A tryptophan near the C-terminus, the only one in the protein, marks the binding site on the target, a bacterial HMA domain-containing protein. The binder is a 123-residue nanobody, numbered sequentially along its chain. All structures and outcomes described here are model predictions, not experimental results.

Target sequence: MTKYTLVVDGMMCGMCESHVNDAVRKAFPVKKVTSSHSRKQTVVVAEEPIDEARLRQVIDATGYTVQSVSCEPYEKKGLFSWGK

Starting nanobody: QVQLVETGGGLVQAGGSLRLSCVASGGTDGIERIGWFRQAPGKERDFVAGIDLILGDTYYQDSVKGRFTISRDNAKNTVYLQMNSLKPEDTAVYYCKARVQITRPGPRYEDVWGRGTLVTVSS

Folding the sequences together gives this model.
Amino acid sequence: MTKYTLVVDGMMCGMCESHVNDAVRKAFPVKKVTSSHSRKQTVVVAEEPIDEARLRQVIDATGYTVQSVSCEPYEKKGLFSWGK
Amino acid sequence: QVQLVETGGGLVQAGGSLRLSCVASGGTDGIERIGWFRQAPGKERDFVAGIDLILGDTYYQDSVKGRFTISRDNAKNTVYLQMNSLKPEDTAVYYCKARVQITRPGPRYEDVWGRGTLVTVSS
């Protein structure tokens, strides 16, 4: 799985968060999407890699600004994931 | 800054049950994982159980499978460890640990530990 972390500027409330989440769900087969206006962040987890440029475009189209996108492999199990 | 407080420890007879609580406060929407660890006298701190708060998956050390259950209540920012069929070898200080994603610049992580709660299981 792949986890995408986006810095998103302009979200001001929970409704803004829902608009971003819905736009991502409509455009991509994601396993999870969450947004936080207080952290200026959207987190997307997908089974298969998705195109970062398209992800940015989808979120920008909601009226908010993606300032950065980063991705990392998402490890979800094992004692090493829970290490000290 | 995220802070964790464990409650629910105490003295219990073998075969008994306890429920531990890990109450999170501060910037809790950045917490991605919460785990329980324990440290018995003279031993190293060992993983007990964990929950992935993004996907909901749960993980258990083999020695506690079937006896311990980790769960969460998002409305209370609390993760529970239900401990059943307790044995004297479960005696330890139990700690909760959160992995917190810190934004800016980009994804960074911080681990936060609670102060621990003592569980004593008498024979």
């Amino acid at each position: 799985m792949t986890k995408y972390t986006l810095v998103v500027d302009g979200m001001m409330c929970g409704m803004c968060e829902s608009h971003v989440n819905d736009a991502v769900r409509k455009a991509f087969p994601v396993k999870k999407v969450t947004s936080s206006h207080s952290r200026k962040q959207t987190v997307v987890v997908a089974e298969e890699p998705i195109d970062e440029a398209r992800l940015r475009q989808v979120i920008d189209a909601t009226g908010y600004t993606v300032q950065s996108v980063s991705c990392e492999p998402y490890e979800k199990k094992g004692l090493f994931s829970w290490g000290k | 800054q995220v802070q964790l407080v464990e409650t629910g420890g105490g003295l219990v007879q073998a075969g008994g049950s306890l429920r531990l609580s890990c109450v999170a406060s501060g910037g809790t929407d950045g917490i991605e994982r919460i785990g329980w660890f324990r440290q018995a006298p003279g031993k190293e701190r060992d993983f007990v159980a964990g929950i992935d708060l993004i996907l909901g998956d749960t993980y258990y050390q083999d020695s506690v499978k079937g006896r311990f259950t980790i769960s969460r209540d998002n409305a209370k920012n609390t993760v529970y460890l239900q401990m059943n069929s307790l044995k004297p070898e479960d005696t330890a200080v139990y700690y909760c640990k959160a992995r917190v994603q810190i934004t800016r610049p980009g994804p960074r992580y911080e681990d936060v530990w609670g102060r621990g709660t003592l569980v004593t299981v008498s024979s």

The tryptophan, target Trp82, lies in a helical tail and initially rests against binder Arg33, Phe37 and Phe47. CDR2 meets target Met1 and Tyr74, while CDR1 and CDR3 reach target Lys3 and the loop at Arg39. Each round substitutes binder residues in the reference, the best design so far, and is compared with it.

The first round combines aspartate 29 to serine in CDR1 with threonine 103 to glutamine and aspartate 111 to glutamate in CDR3. Its main predicted effect is a weaker interaction, with no reliable pose. In the reference, Asp29 hydrogen-bonds to target Ser36 and, like Thr103, packs against target Arg39, while Asp111 has no stable contact. The loss cannot be assigned to one substitution, and none is kept.

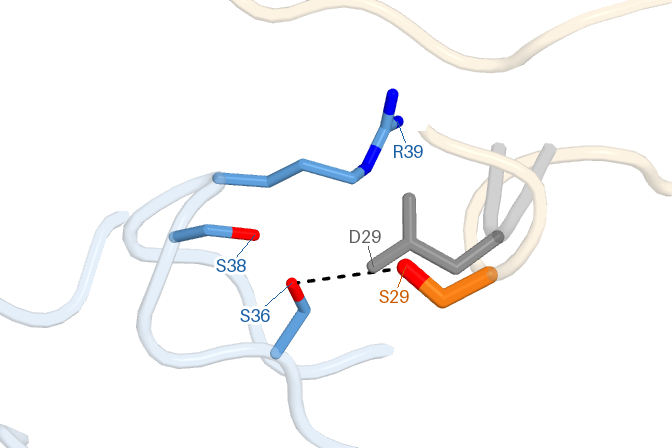
Aspartate 29 to serine near target Ser36, Ser38 and Arg39, with the old side chain in gray, the new one in orange and target residues in blue. The close-ups each come from a single predicted structure, whose polar contacts are dashed; a bond that most other predictions lack is treated as absent in the text.

With arginine 99 to leucine in CDR3, the binder's hold is predicted to tighten. Arg99 only grazes target Ser81, Leu99 makes no lasting contact, and binder Gln101 loses its hydrogen bond to target Lys3. These contacts do not explain the gain, although removing a positive charge near a lysine-rich tail may help. The variant becomes the reference.

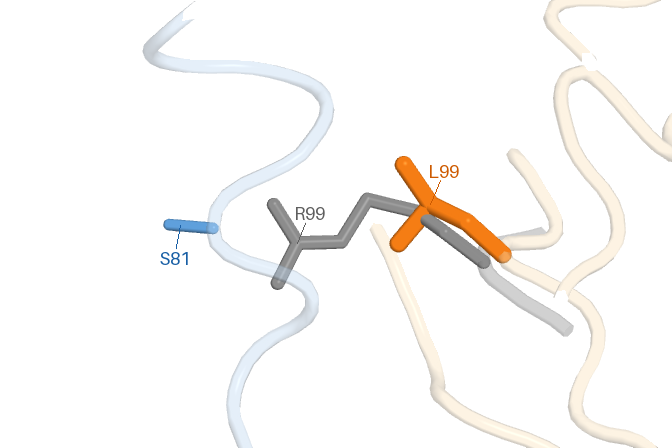
Arginine 99 to leucine, with target Ser81.

For isoleucine 34 to methionine in CDR1 together with proline 105 to alanine in CDR3, predicted affinity rises. Position 34 skims target Trp82 before and after. Pro105 lightly touches target Val7 and Ser68, whereas Ala105 forms a backbone hydrogen bond with target Ser70. Binder Arg104 gains another with target Gln41, while Asp29 lets go of target Ser36. Replacing proline frees a backbone amide and may let the loop settle against the target's strands, but that effect is not isolated. Both substitutions are carried forward.

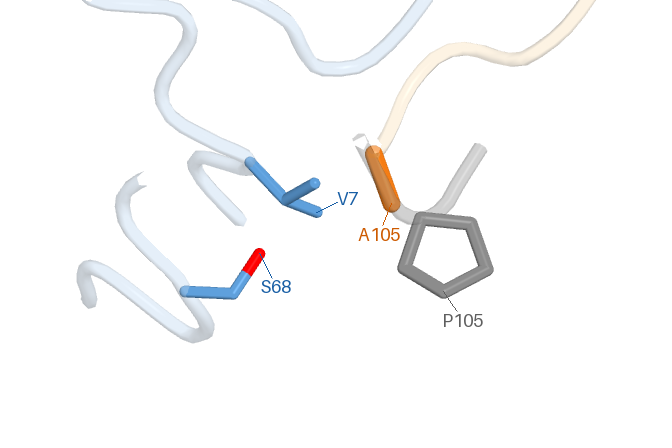
Proline 105 to alanine, with target Val7 and Ser68.

Aspartate 57 to tryptophan in CDR2 is evaluated next, and the prediction for binding is favorable. Asp57 scarcely reaches target Lys76, but Trp57 packs against target Met1, Tyr74, Glu75 and Lys76. The broad indole plausibly covers nonpolar surface that a short carboxylate leaves exposed. Binder Phe37, Asp52 and Tyr59 also gain packing, though Arg33 loses a hydrogen bond to the backbone of target Glu75. Trp57 joins the reference.

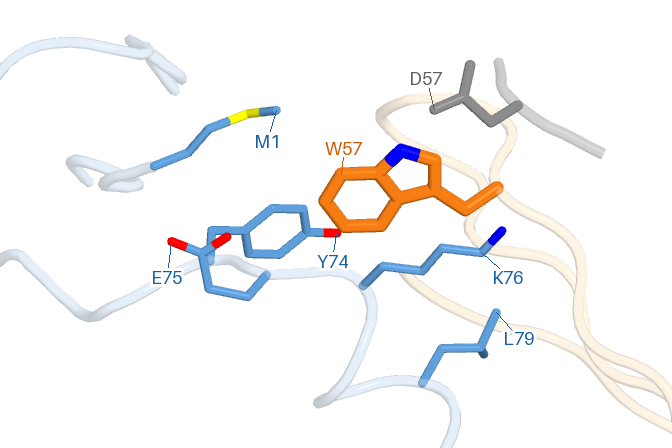
Aspartate 57 to tryptophan, with target Met1, Tyr74, Glu75, Lys76 and Leu79.

Once alanine 98 to asparagine and arginine 104 to tryptophan are introduced in CDR3, the nanobody is predicted to bind much more weakly. Arg104 packs against target Val7, Arg39 and Lys40, despite the like charge of Lys40, and its backbone bonds to target Gln41. Trp104 merely brushes target Val7 and Gln67, Asn98 loses the alanine's slight contact with target Trp82, and the pose shifts. Lost anchoring at 104 is a possible cause, and the pair is discarded.

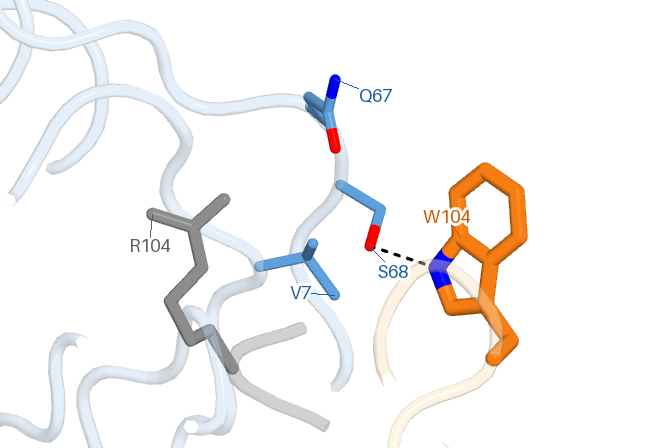
Arginine 104 to tryptophan, with target Val7, Gln67 and Ser68 and the old binder laid onto the new pose.

The variant with leucine 55 to glycine in CDR2 and tyrosine 109 to tryptophan in CDR3 has far lower predicted affinity. Glycine gives up nearly all of the leucine's packing on target Met1 and Tyr74. Tryptophan lacks the tyrosine hydroxyl, and the hydrogen bonds to target Lys3 and Glu72 disappear. The pose moves, and either substitution could be responsible. The reference stands.

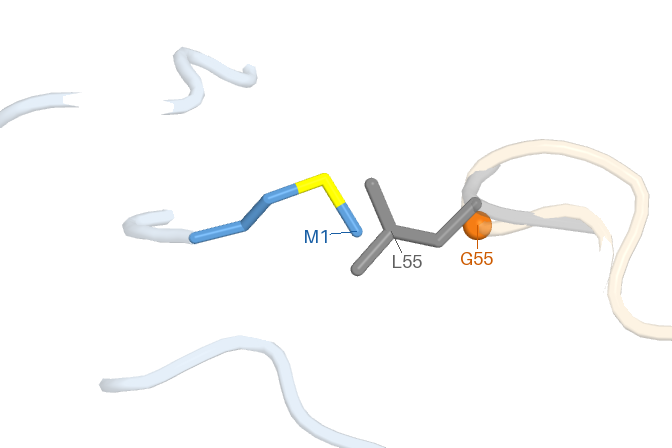
Leucine 55 to glycine, with target Met1 and the old binder laid onto the new pose.

The notable point about threonine 103 to serine alone is that it leaves the predicted interaction about the same. Both small hydroxyl side chains sit at the fringe of target Arg39 and Gln41, so the methyl group appears dispensable. Binder Gln101 gains a hydrogen bond to target Arg39 as Arg104 loses packing there. The reference is unchanged.

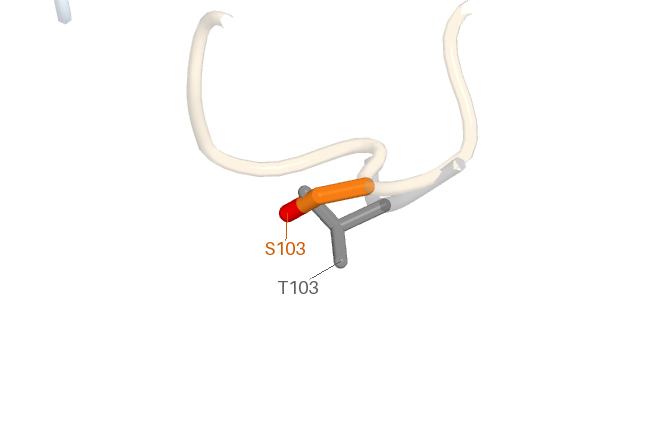
Threonine 103 to serine, with no target residue close enough to be drawn.

When glycine 35 to methionine in CDR1 accompanies lysine 97 to glutamine and glycine 106 to tyrosine in CDR3, the predicted hold loosens sharply, and no dependable pose emerges. In the reference, Gly35 borders target Trp82, Lys97 packs on it, and the Gly106 backbone bonds to target Ser70. Bulk at either glycine could crowd the interface or distort the binder, but the causes cannot be separated. The set is dropped.

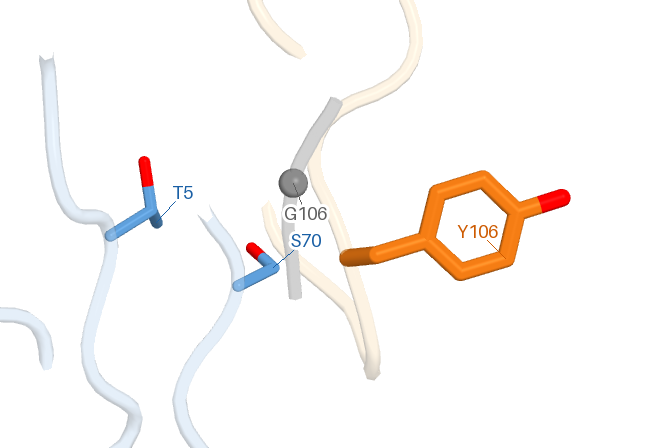
Glycine 106 to tyrosine, with target Thr5 and Ser70 and the variant laid onto the earlier design's pose.

For aspartate 29 to tyrosine, predicted affinity stays roughly level. Asp29, here hydrogen-bonded to target Ser38 and packed on Arg39, gives way to a tyrosine whose backbone bonds to target Gln41. Packing elsewhere is both gained and lost. The position seems not to require an acid, though the reference keeps Asp29.

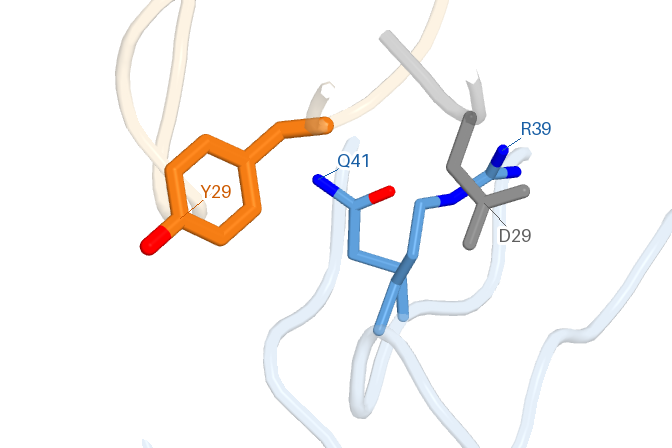
Aspartate 29 to tyrosine, with target Arg39 and Gln41 and the old binder laid onto the new pose.

Glycine 35 to alanine is assessed on its own, and the predicted effect on binding is unfavorable. The faint contact with target Trp82 vanishes, binder Asp111 loses its hydrogen bond to that residue, and Phe47 no longer packs on target Gly83. Even a methyl group may disturb the seating of the tail, consistent with the earlier methionine variant. Gly35 stays.

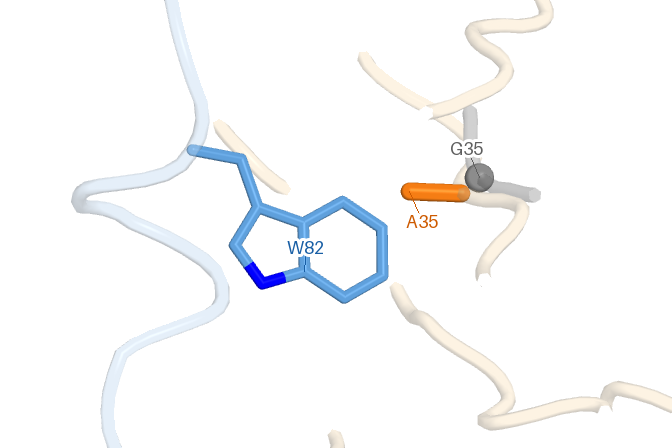
Glycine 35 to alanine, with target Trp82.

After arginine 33 to valine in CDR1 and tryptophan 57 to glutamine, the design is a far weaker binder by prediction. Val33 still packs on target Leu79 and Trp82 but cannot reproduce the arginine's hydrogen bond to the backbone of target Gly78. Gln57 retains none of the indole's packing, and binder Leu99 and Asp111 lose their contacts with target Trp82. Both substitutions may contribute, and neither is adopted.

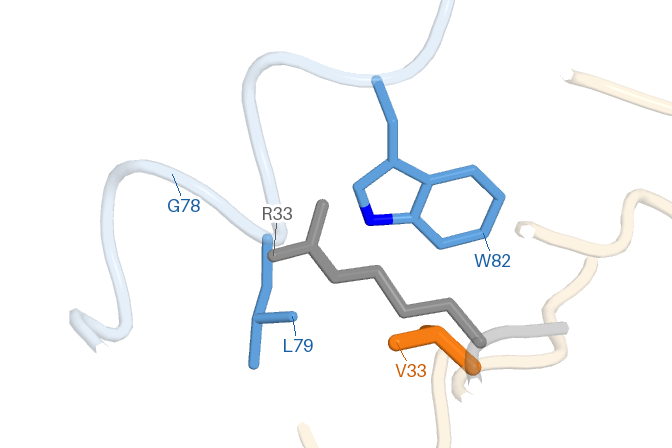
Arginine 33 to valine, with target Gly78, Leu79 and Trp82.

Combining glycine 50 to glutamate in CDR2, tryptophan 57 to arginine and arginine 104 to lysine gives much lower predicted affinity and no trustworthy pose. The substitutions put a charge where Gly50 borders target Leu79, remove the indole from the patch around target Tyr74, and shorten the side chain lying on target Arg39 and Lys40. Their shares are unknown, and the reference remains.

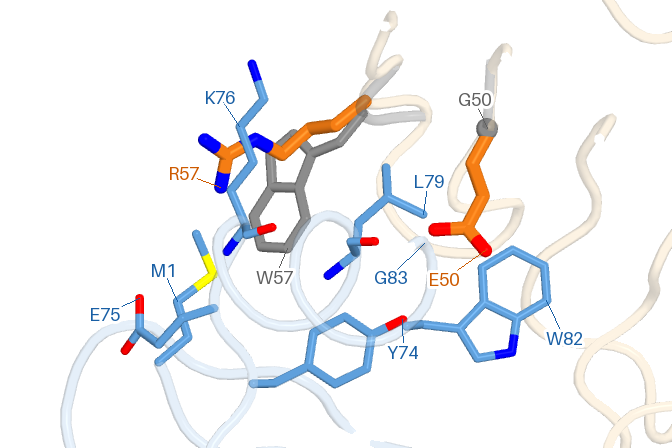
Tryptophan 57 to arginine and glycine 50 to glutamate, with target Met1, Tyr74, Glu75, Lys76, Leu79, Trp82 and Gly83 and the variant laid onto the earlier design's pose.

The next round joins glycine 30 to glutamine in CDR1, tyrosine 59 to leucine in CDR2 and threonine 103 to serine, and the main finding is a stronger predicted interaction. Gln30 packs against and hydrogen-bonds to target Arg39, which glycine hardly reaches. Leu59 preserves the tyrosine's packing on target Leu79 and Phe80, Ser103 stays peripheral, and binder Gln101 gains a hydrogen bond to target Thr5. Since Ser103 alone is neutral, the gain probably involves position 30 or 59. All three enter the reference.

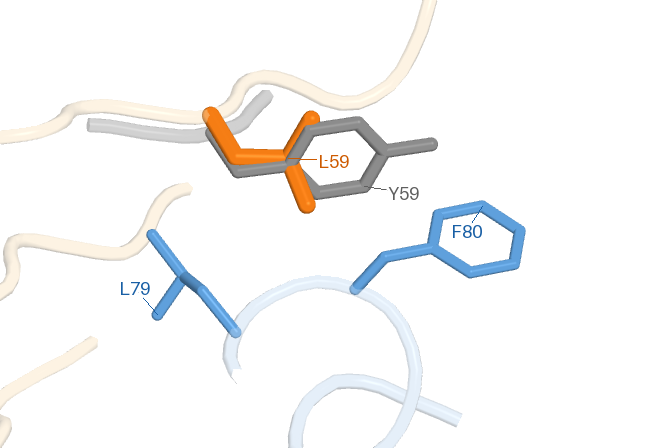
Tyrosine 59 to leucine, with target Leu79 and Phe80.

With leucine 55 to tryptophan, the hold is expected to loosen greatly. The indole keeps the leucine's contacts with target Met1, Val45 and Tyr74 and adds Lys31 and Glu47. However, binder Asp29 and Gln30 lose their hydrogen bonds to target Ser36 and Arg39, and Phe37 leaves target Gly83. The larger ring may gain local contact at the expense of the wider fit, and it is not retained.

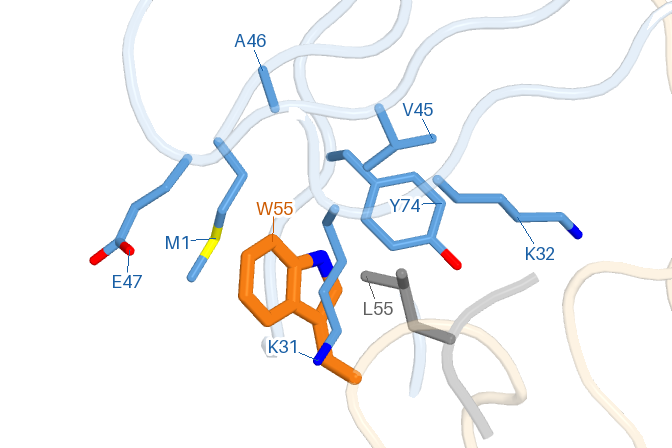
Leucine 55 to tryptophan, with target Met1, Lys31, Lys32, Val45, Ala46, Glu47 and Tyr74.

For leucine 55 to asparagine, predicted affinity falls. Asparagine is close to leucine in size but polar, and it packs only on target Met1, giving up Val45 and Tyr74. Together with the glycine and tryptophan variants, this suggests a patch suited to a medium-sized hydrophobic side chain. Leu55 remains.

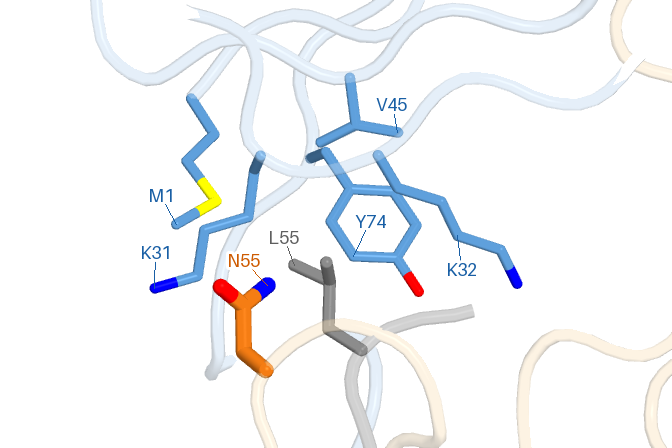
Leucine 55 to asparagine, with target Met1, Lys31, Lys32, Val45 and Tyr74.

Glycine 50 to aspartate is examined alone, and the prediction for binding is strongly unfavorable. Where glycine just touches target Leu79, Asp50 packs on and hydrogen-bonds to target Trp82, but binder Arg33 loses its grip on target Gly78 and Leu79. A carboxylate beside this hydrophobic tail is probably costly to bury and may displace it, which would also fit the glutamate variant. Gly50 is kept.

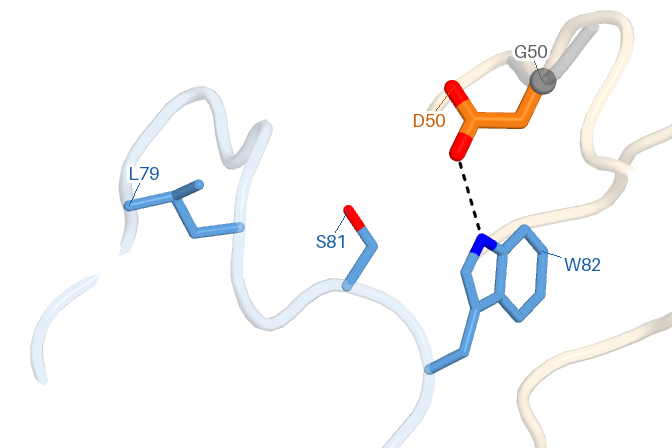
Glycine 50 to aspartate, with target Leu79, Ser81 and Trp82.

Once lysine 97 to tryptophan is introduced, predicted binding is neither appreciably tighter nor weaker. Trp97 still packs on target Trp82 and adds Gly83, but forfeits the lysine's hydrogen bond to the Trp82 backbone. Binder Arg33 trades target Gly78 and Leu79 for hydrogen bonds to the backbone of Glu75, Lys76 and Ser81. The changes appear to cancel, and the reference keeps Lys97.

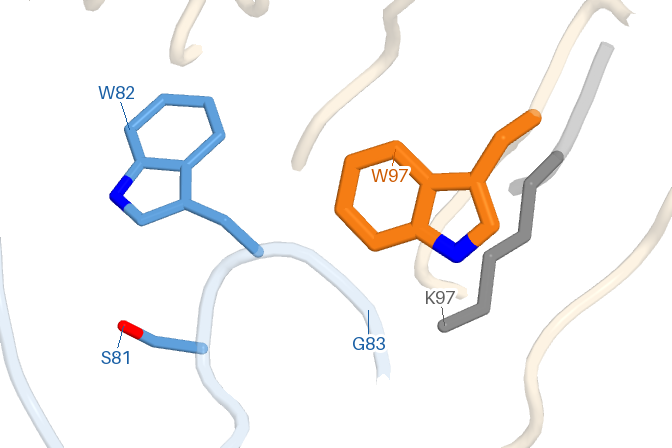
Lysine 97 to tryptophan, with target Ser81, Trp82 and Gly83.

The variant carrying methionine 34 to phenylalanine, tryptophan 57 to asparagine and glutamine 101 to aspartate in CDR3 has far lower predicted affinity. Position 34 remains marginal to target Trp82, and Asn57 keeps only target Lys76 of the indole's partners. Asp101 forms a salt bridge with target Lys3 but loses the glutamine's hydrogen bonds to target Thr5, Gln41 and Arg39. Lost packing at 57 again offers a likely, though not isolated, explanation. The set is not adopted.

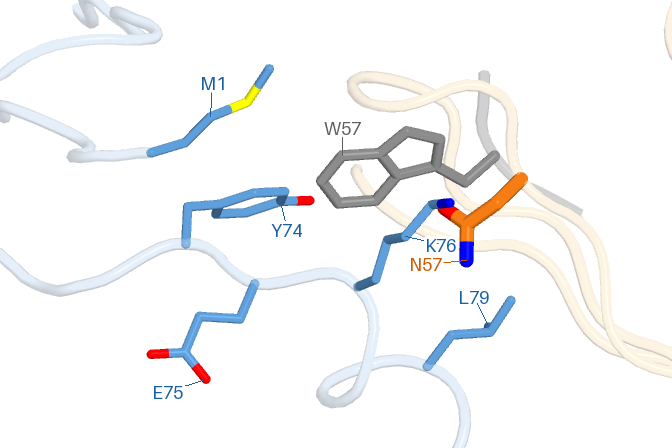
Tryptophan 57 to asparagine, with target Met1, Tyr74, Glu75, Lys76 and Leu79.

The best design is therefore the reference from round 13, which differs from the start by Gln30, Met34, Trp57, Leu59, Leu99, Ser103 and Ala105. It is predicted to bind far better than the starting nanobody, with a confidently modelled interface.

Final nanobody: QVQLVETGGGLVQAGGSLRLSCVASGGTDQIERMGWFRQAPGKERDFVAGIDLILGWTLYQDSVKGRFTISRDNAKNTVYLQMNSLKPEDTAVYYCKALVQISRAGPRYEDVWGRGTLVTVSS

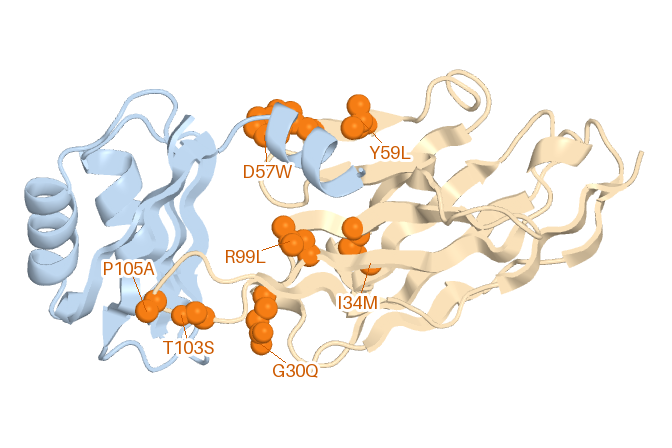
The final complex, with the target in pale blue, the binder in pale orange and side chains that differ from the start as orange spheres.

Against this target, the predictions favor well-fitted nonpolar cover around target Met1 and Tyr74, supplied by a large aromatic at binder position 57 and a leucine-sized hydrophobe at 55. They favor a roomy seat for the tail containing target Leu79, Phe80 and Trp82, with glycines at binder positions 35 and 50, hydrophobic side chains at 59 and 99, and Arg33 providing both packing and a hydrogen bond to the target backbone. Along the target's strands and Arg39 loop, the preferred design uses hydrogen bonds from binder Gln30, Gln101, Tyr109 and the backbone of 104 and 105, although these are tested only in combinations. Binder positions 29, 97 and 103 tolerate some change. The predictions disfavor side chains at 35, acids at 50, polar replacements at 57, and either polarity or excess bulk at 55, and they caution against adding a local contact that unsettles the rest of the interface.